The target is a tetratrico peptide repeat group 5 domain-containing protein from Lacticaseibacillus camelliae.

Target sequence: MLDEDGRRRYLQQLVQRASELAKDHRSTWQIWTALGQAQLDLGDHQGAAATLHAARTACAPAAPITYLALAIAYAARNWRGVTQALHTLSDQPLGDLTAQQQETLTLLRRGADETG

Starting nanobody, numbered sequentially along the chain: QVQLQESGGGLVQAGGSLRLSCAASGTRFGIVDMGWYRQAPGKERELVAGIKLFGSSNYADSVKGRFTISRDNAKNTVYLQMNSLKPEDTAVYYCAVEEIRSLPRGEVEEYWGQGTQVTVSS

Here is the predicted structure of the unmutated complex.
Amino acid sequence: MLDEDGRRRYLQQLVQRASELAKDHRSTWQIWTALGQAQLDLGDHQGAAATLHAARTACAPAAPITYLALAIAYAARNWRGVTQALHTLSDQPLGDLTAQQQETLTLLRRGADETG
Amino acid sequence: QVQLQESGGGLVQAGGSLRLSCAASGTRFGIVDMGWYRQAPGKERELVAGIKLFGSSNYADSVKGRFTISRDNAKNTVYLQMNSLKPEDTAVYYCAVEEIRSLPRGEVEEYWGQGTQVTVSS
């Protein structure tokens, strides 16, 4: 297991590598979402938002890109953005999301609507 | 109504390991962010480790590399694996969780466990 300094250095290297790969693989959502998530993990919220914008310009809509938008909005406590991303995900196939990502959606959706 | 049950504390020699568990029950909504805090006698409560809904973890500098936070969402349980324990880790350890009650309104409720004692002898 990496210590925190090693983890941060690993994430910085991941950001560097993913940024380079995105130049040659602009329509590959796997690269964009890995980059955006690594930026979030480093606390680079502005970088993650720029990555999301670039991904949306370069890629067709896909659940993993919407999931990145959800994660960015959640990190910013932008509840309107979280709600909108959840709505968009309800219309997208979820097969490209990991089981853990789908569990996260389930937990978050429990608070999405007040039922009364 | 969320109730937190900590376990896994106790007395251990320096260099040893403990694994703390905290299970949340009575939830009506999703448990989102979870974390461990500690309070040593005469000191303020401090964050030890947090794990966010979207998976990122953060740690106090004093425990980095020695402690690992993880979660099992099927069991609504958060864990703290504590390795290479030192006498300065002696404290009451508390788990805390956030339940999101109304996402559009931003209503988040925080719940705290009663704490579990960790004592590290030299």

All structures and binding outcomes described here come from computation, not experiment.

## Design 1: position 104

The first edit puts glutamine in place of Pro104, a binder CDR3 residue that grazes target Trp79, Thr83 and Gly111. Predicted stability is essentially unchanged, so the starting nanobody remains the running best. Gln104 only brushes target Glu114, suggesting a peripheral position.

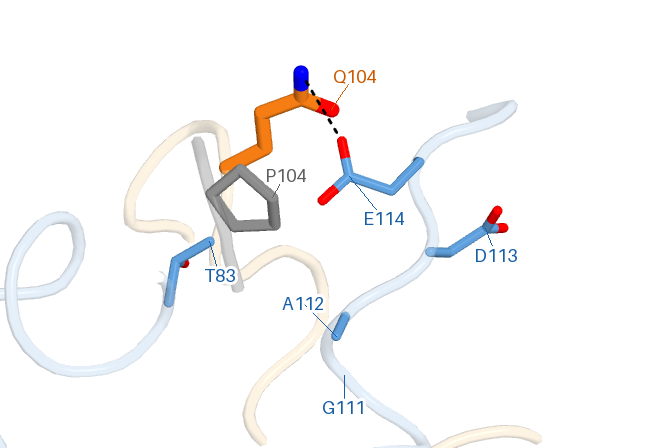
Glutamine (orange) in place of Pro104 (gray), with target Thr83 and Gly111 to Glu114 (blue). These views use one predicted model apiece and draw its polar contacts as dashes; the text goes by what most predictions agree on, which may be fewer bonds.

## Design 2: position 98

Tyrosine goes in place of CDR3 Glu98, which forms a salt bridge with target Arg77. The edit is predicted to destabilize the complex and is dropped. Tyr98 finds no lasting partner, and losing the charge pair is the likely cost.

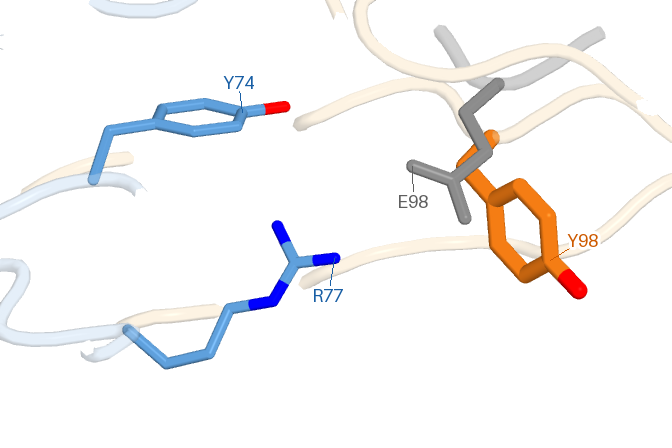
Tyrosine in place of Glu98, with target Tyr74 and Arg77.

## Design 3: position 103

CDR3 Leu103 rests against target Trp79, Val82, Leu108, Gly111 and Ala112, and shares a backbone hydrogen bond with Gly111. Glycine in place of Leu103 is predicted to destabilize the complex severely and is rejected. No reliable binding pose emerges, probably because glycine both removes a hydrophobic anchor and loosens the loop.

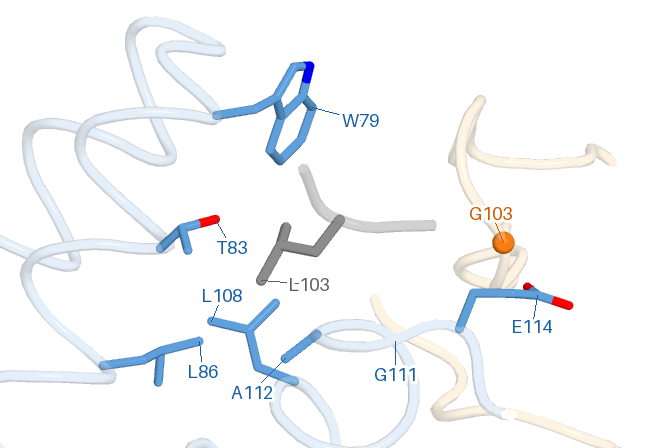
Glycine in place of Leu103, overlaid on the earlier pose, with target Trp79, Leu108, Gly111 and Ala112.

## Design 4: position 104

This design has threonine in place of Pro104, which lightly contacts target Trp79, Thr83 and Gly111. Predicted stability stays level, and proline is retained. Thr104 merely skims target Thr83, again suggesting that this side chain contributes little.

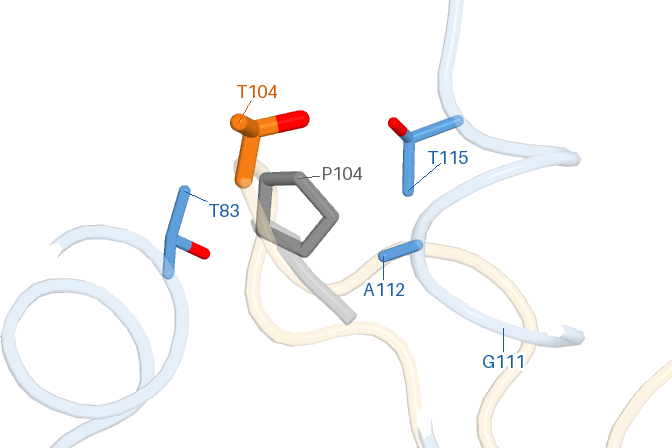
Threonine in place of Pro104, with target Thr83, Gly111, Ala112 and Thr115.

## Design 5: position 55

Leucine goes in place of CDR2 Gly55, which has no persistent target contact. The edit is predicted to stabilize the complex, and this design becomes the running best. Leu55 meets target Leu40, plausibly burying more nonpolar surface. Hydrogen bonds also appear from the binder's Phe54 backbone to target Gln37 and from binder Asn73 to target Glu103.

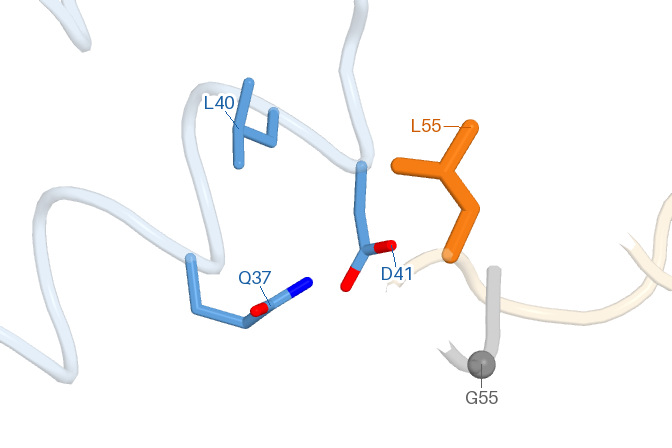
Leucine in place of Gly55, with target Gln37, Leu40 and Asp41.

## Design 6: position 102

CDR3 Ser102 hydrogen-bonds to target Glu114. Aspartate in place of Ser102 is predicted to stabilize the complex and joins Leu55 in the running best. Asp102 loses that bond and only grazes target Gly111, so the contacts do not explain the gain.

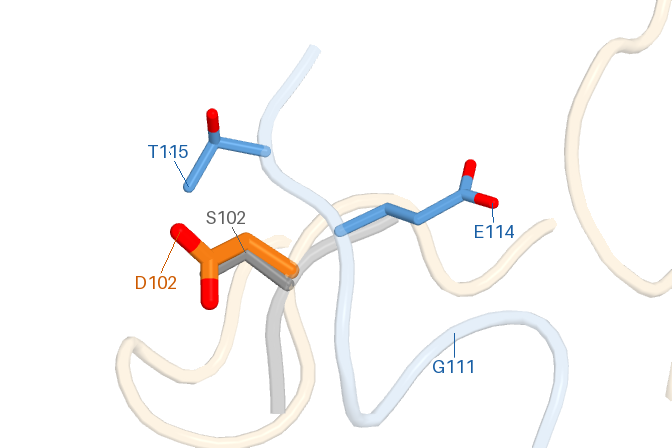
Aspartate in place of Ser102, with target Gly111, Glu114 and Thr115.

## Design 7: position 106

The edit is tryptophan in place of CDR3 Gly106, which brushes target Trp79. A large destabilization is predicted, and glycine stays. Trp106 lies against target Trp79, Val82 and Leu86, but binder Ile100 and Leu103 lose their packing with Trp79. The bulky ring appears to displace more valuable contacts than it supplies.

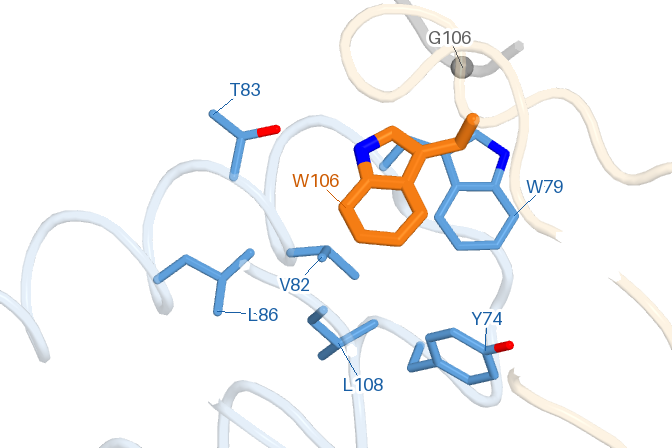
Tryptophan in place of Gly106, with target Trp79, Val82 and Leu86.

## Design 8: positions 29 and 55

Tyrosine in place of CDR1 Phe29 accompanies alanine in place of Leu55. The old residues contact target Thr115 and Leu40, respectively. The pair is predicted to destabilize the complex, and neither edit is kept. Tyr29 skims target Arg110 and Glu114, Ala55 falls short of Leu40, and binder Ser56 loses its backbone hydrogen bond to target Asp41. Lost leucine packing is a plausible cause, though the edits are not separated.

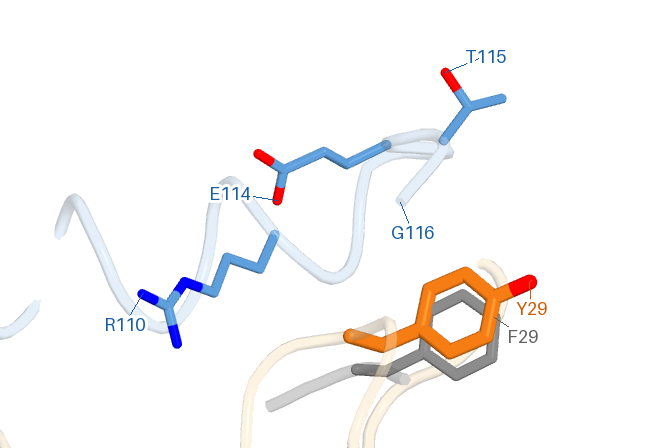
Tyrosine in place of Phe29, with target Arg110, Glu114 and Thr115.

## Design 9: position 33

CDR1 Asp33 packs against and hydrogen-bonds to target Tyr74, and forms a salt bridge with target Arg77. With glutamate in place of Asp33, the complex is predicted to be less stable, so aspartate remains. Glu33 keeps only the hydrogen bond, suggesting that the longer side chain misplaces an otherwise suitable charge.

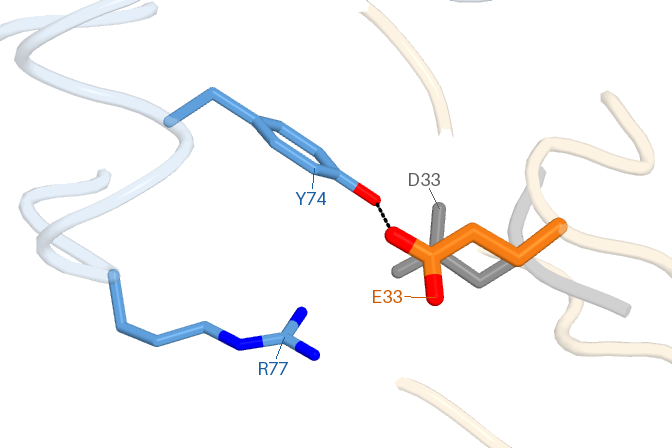
Glutamate in place of Asp33, with target Tyr74 and Arg77.

## Design 10: position 98

Arginine goes in place of binder Glu98, a salt-bridge partner of target Arg77. Destabilization is predicted, and the running best stands. Arg98 makes no sustained target contact, while binder Asp33 loses its Arg77 bridge and Tyr74 packing. As with tyrosine here, removing the negative charge probably matters, and repulsion may add to the cost.

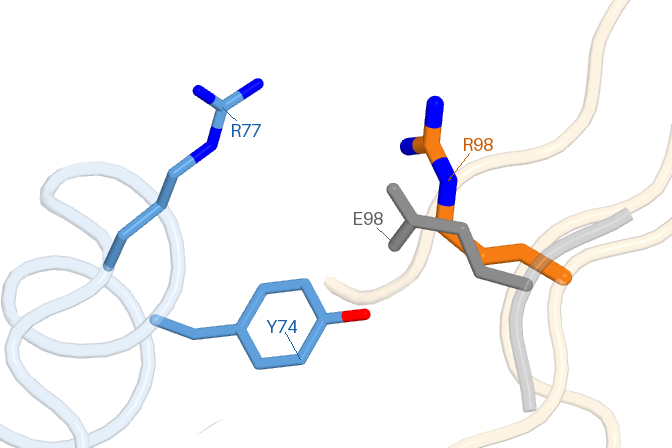
Arginine in place of Glu98, with target Tyr74 and Arg77.

## Design 11: positions 29 and 108

This design combines lysine in place of Phe29 with phenylalanine in place of CDR3 Val108. The old residues rest on target Thr115 and Trp79, respectively. Together the edits are predicted to stabilize the complex, and both enter the running best.

Lys29 lies along target Arg110 and Gly111, hydrogen-bonding through its backbone to Arg110 and through its side chain to the Asp113 backbone. Phe108 spans target Tyr74 and Trp79. Binder Val32 gains contact with target Leu107, while binder Asp33 releases Tyr74 and Arg77. The new hydrogen bonds and aromatic packing may outweigh that loss, but neither edit can be credited alone.

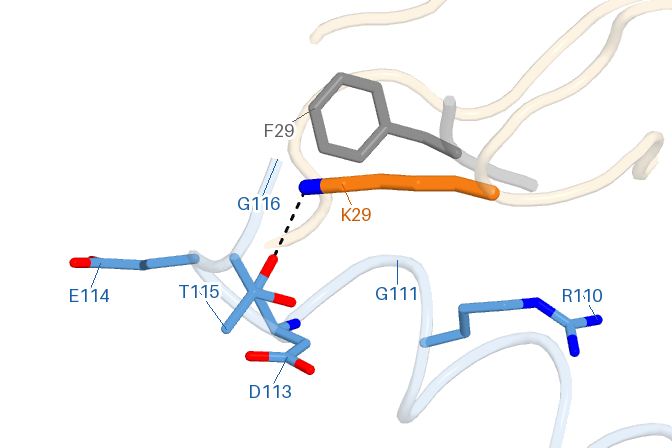
Lysine in place of Phe29, with target Arg110, Gly111, Asp113 and Thr115.

## Design 12: position 30

CDR1 Gly30 sits just within reach of target Leu107 and Arg110. Asparagine in place of Gly30 is predicted to destabilize the complex and is discarded. Asn30 leans on Arg110, but neighbouring Lys29 loses target Gly111 and Asp113. Glycine may permit the loop shape that positions the lysine.

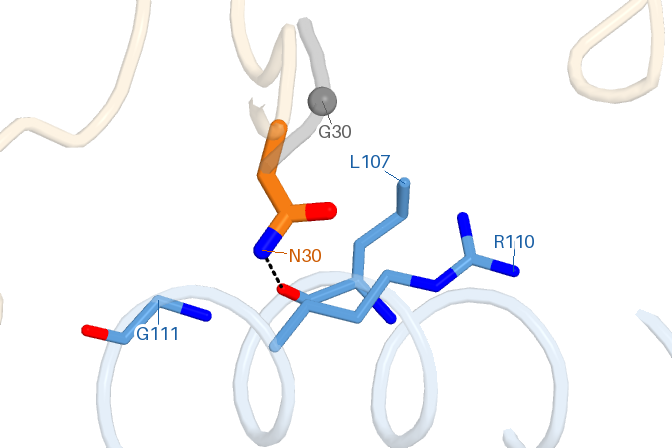
Asparagine in place of Gly30, with target Leu107, Arg110 and Gly111.

## Design 13: position 54

Leucine goes in place of CDR2 Phe54, which nestles among target Tyr67, Leu70, Ala71, Tyr74, Thr104 and Leu108. The prediction is a destabilized complex, so phenylalanine stays. Leu54 preserves the backbone hydrogen bond to target Gln37 but no longer reaches Leu70 or Leu108, apparently underfilling the pocket.

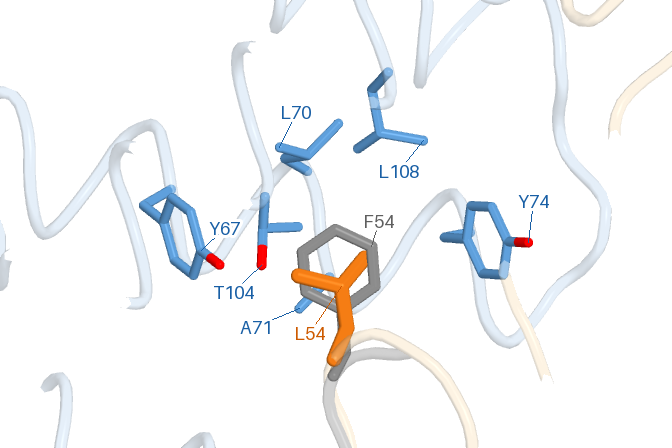
Leucine in place of Phe54, with target Tyr67, Leu70, Ala71, Tyr74, Thr104 and Leu108.

## Design 14: positions 53 and 100

Methionine in place of CDR2 Leu53 comes with tyrosine in place of CDR3 Ile100. Leu53 contacts target Tyr74, Thr104 and Leu108, and Ile100 contacts target Gly111. The combination is predicted to destabilize the complex greatly and is not carried forward.

Met53 keeps the leucine's partners and adds target Leu107. Tyr100 hydrogen-bonds to the target backbone at Leu107 and Gly111 and covers Arg110 and Gly111, while binder Lys29 loses its packing there and its bond to Asp113. Tyrosine may crowd out the lysine, although a cost from methionine cannot be excluded.

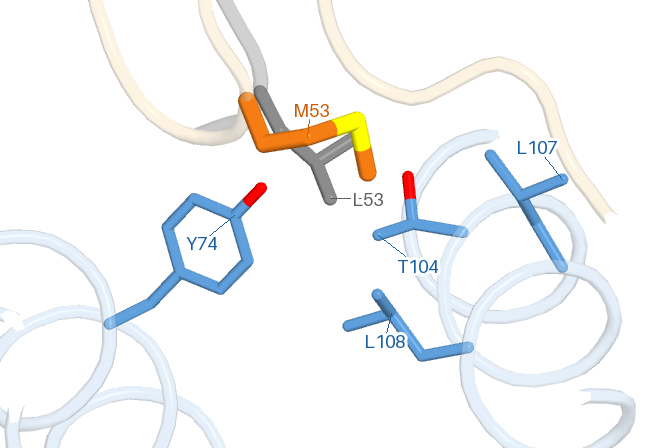
Methionine in place of Leu53, with target Tyr74, Thr104, Leu107 and Leu108.

## Design 15: position 28

The edit is lysine in place of CDR1 Arg28, which grazes target Arg110. No appreciable change in stability is predicted, and arginine is retained. Lys28 makes the same glancing contact, consistent with a conservative swap at the interface edge.

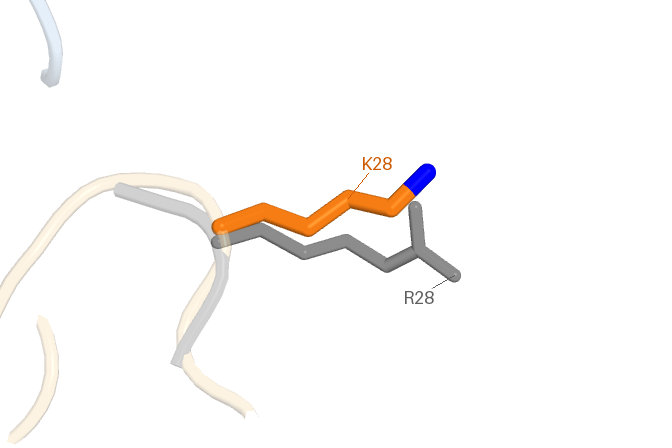
Lysine in place of Arg28, with no target residue near enough to draw.

## Design 16: position 55

Glycine goes in place of binder Leu55, which rests against target Leu40. This reversion is predicted to destabilize the complex, so leucine stays. Gly55 has no stable partner, and binder Ser56 loses its backbone hydrogen bond to target Asp41, as in design 8. Leucine may therefore both cover Leu40 and steady its own loop.

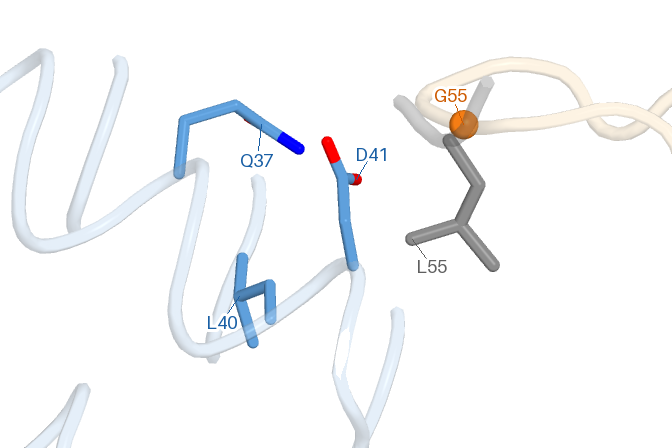
Glycine in place of Leu55, with target Gln37, Leu40 and Asp41.

## Design 17: positions 55 and 108

The binder receives isoleucine in place of Leu55 and threonine in place of Phe108. Leu55 contacts target Leu40, and Phe108 contacts target Tyr74 and Trp79. These edits are predicted to destabilize the complex, and both are dropped. Ile55 still meets Leu40, whereas Thr108 only brushes Trp79. Lost aromatic packing may outweigh the restored salt bridges from binder Asp33 and Glu98 to target Arg77, but neither edit is tested alone.

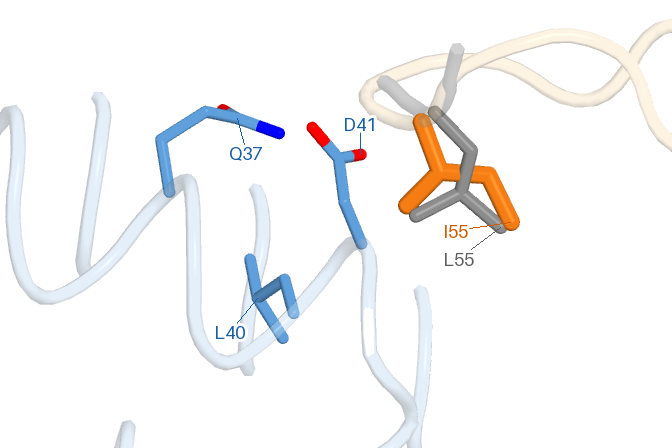
Isoleucine in place of Leu55, with target Gln37, Leu40 and Asp41.

## What the predictions favor

Design 11 is the best overall, with a complex predicted to be far more stable than the starting one. It carries lysine in place of Phe29, leucine in place of Gly55, aspartate in place of Ser102 and phenylalanine in place of Val108.

Final sequence: QVQLQESGGGLVQAGGSLRLSCAASGTRKGIVDMGWYRQAPGKERELVAGIKLFLSSNYADSVKGRFTISRDNAKNTVYLQMNSLKPEDTAVYYCAVEEIRDLPRGEFEEYWGQGTQVTVSS

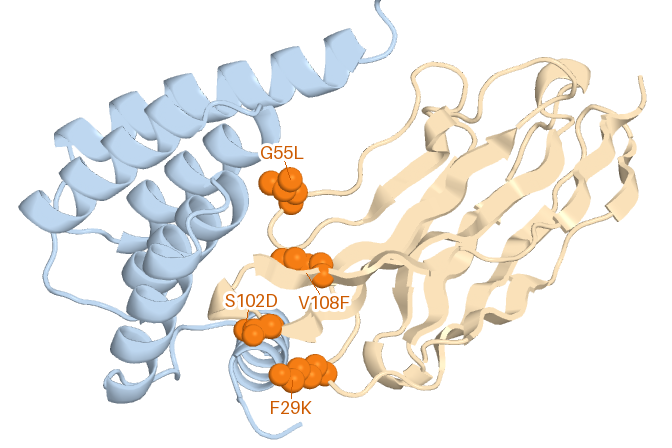
The final complex, with the target pale blue, the binder pale orange and side chains that differ from the start as orange spheres.

The predictions favor hydrophobic anchors on the target's helices. In the binder, these are an aromatic ring at 54 filling the pocket around target Leu70, flanking leucines at 53 and 55, and leucine at 103 against target Trp79 and Val82. Lysine at 29 and phenylalanine at 108 are favored as a pair, and aspartate at 102 helps for reasons the contacts leave open. Binder Ser56, Lys64 and Asn73 add polar contacts, while positions 28 and 104 tolerate the edits tried.

The predictions disfavor shrinking binder residues 54, 55 or 103, and replacing Asp33 or Glu98 while they pair with target Arg77. They also disfavor added bulk that appears to displace existing contacts, as with asparagine at 30, tryptophan at 106, or tyrosine at 100 combined with methionine at 53.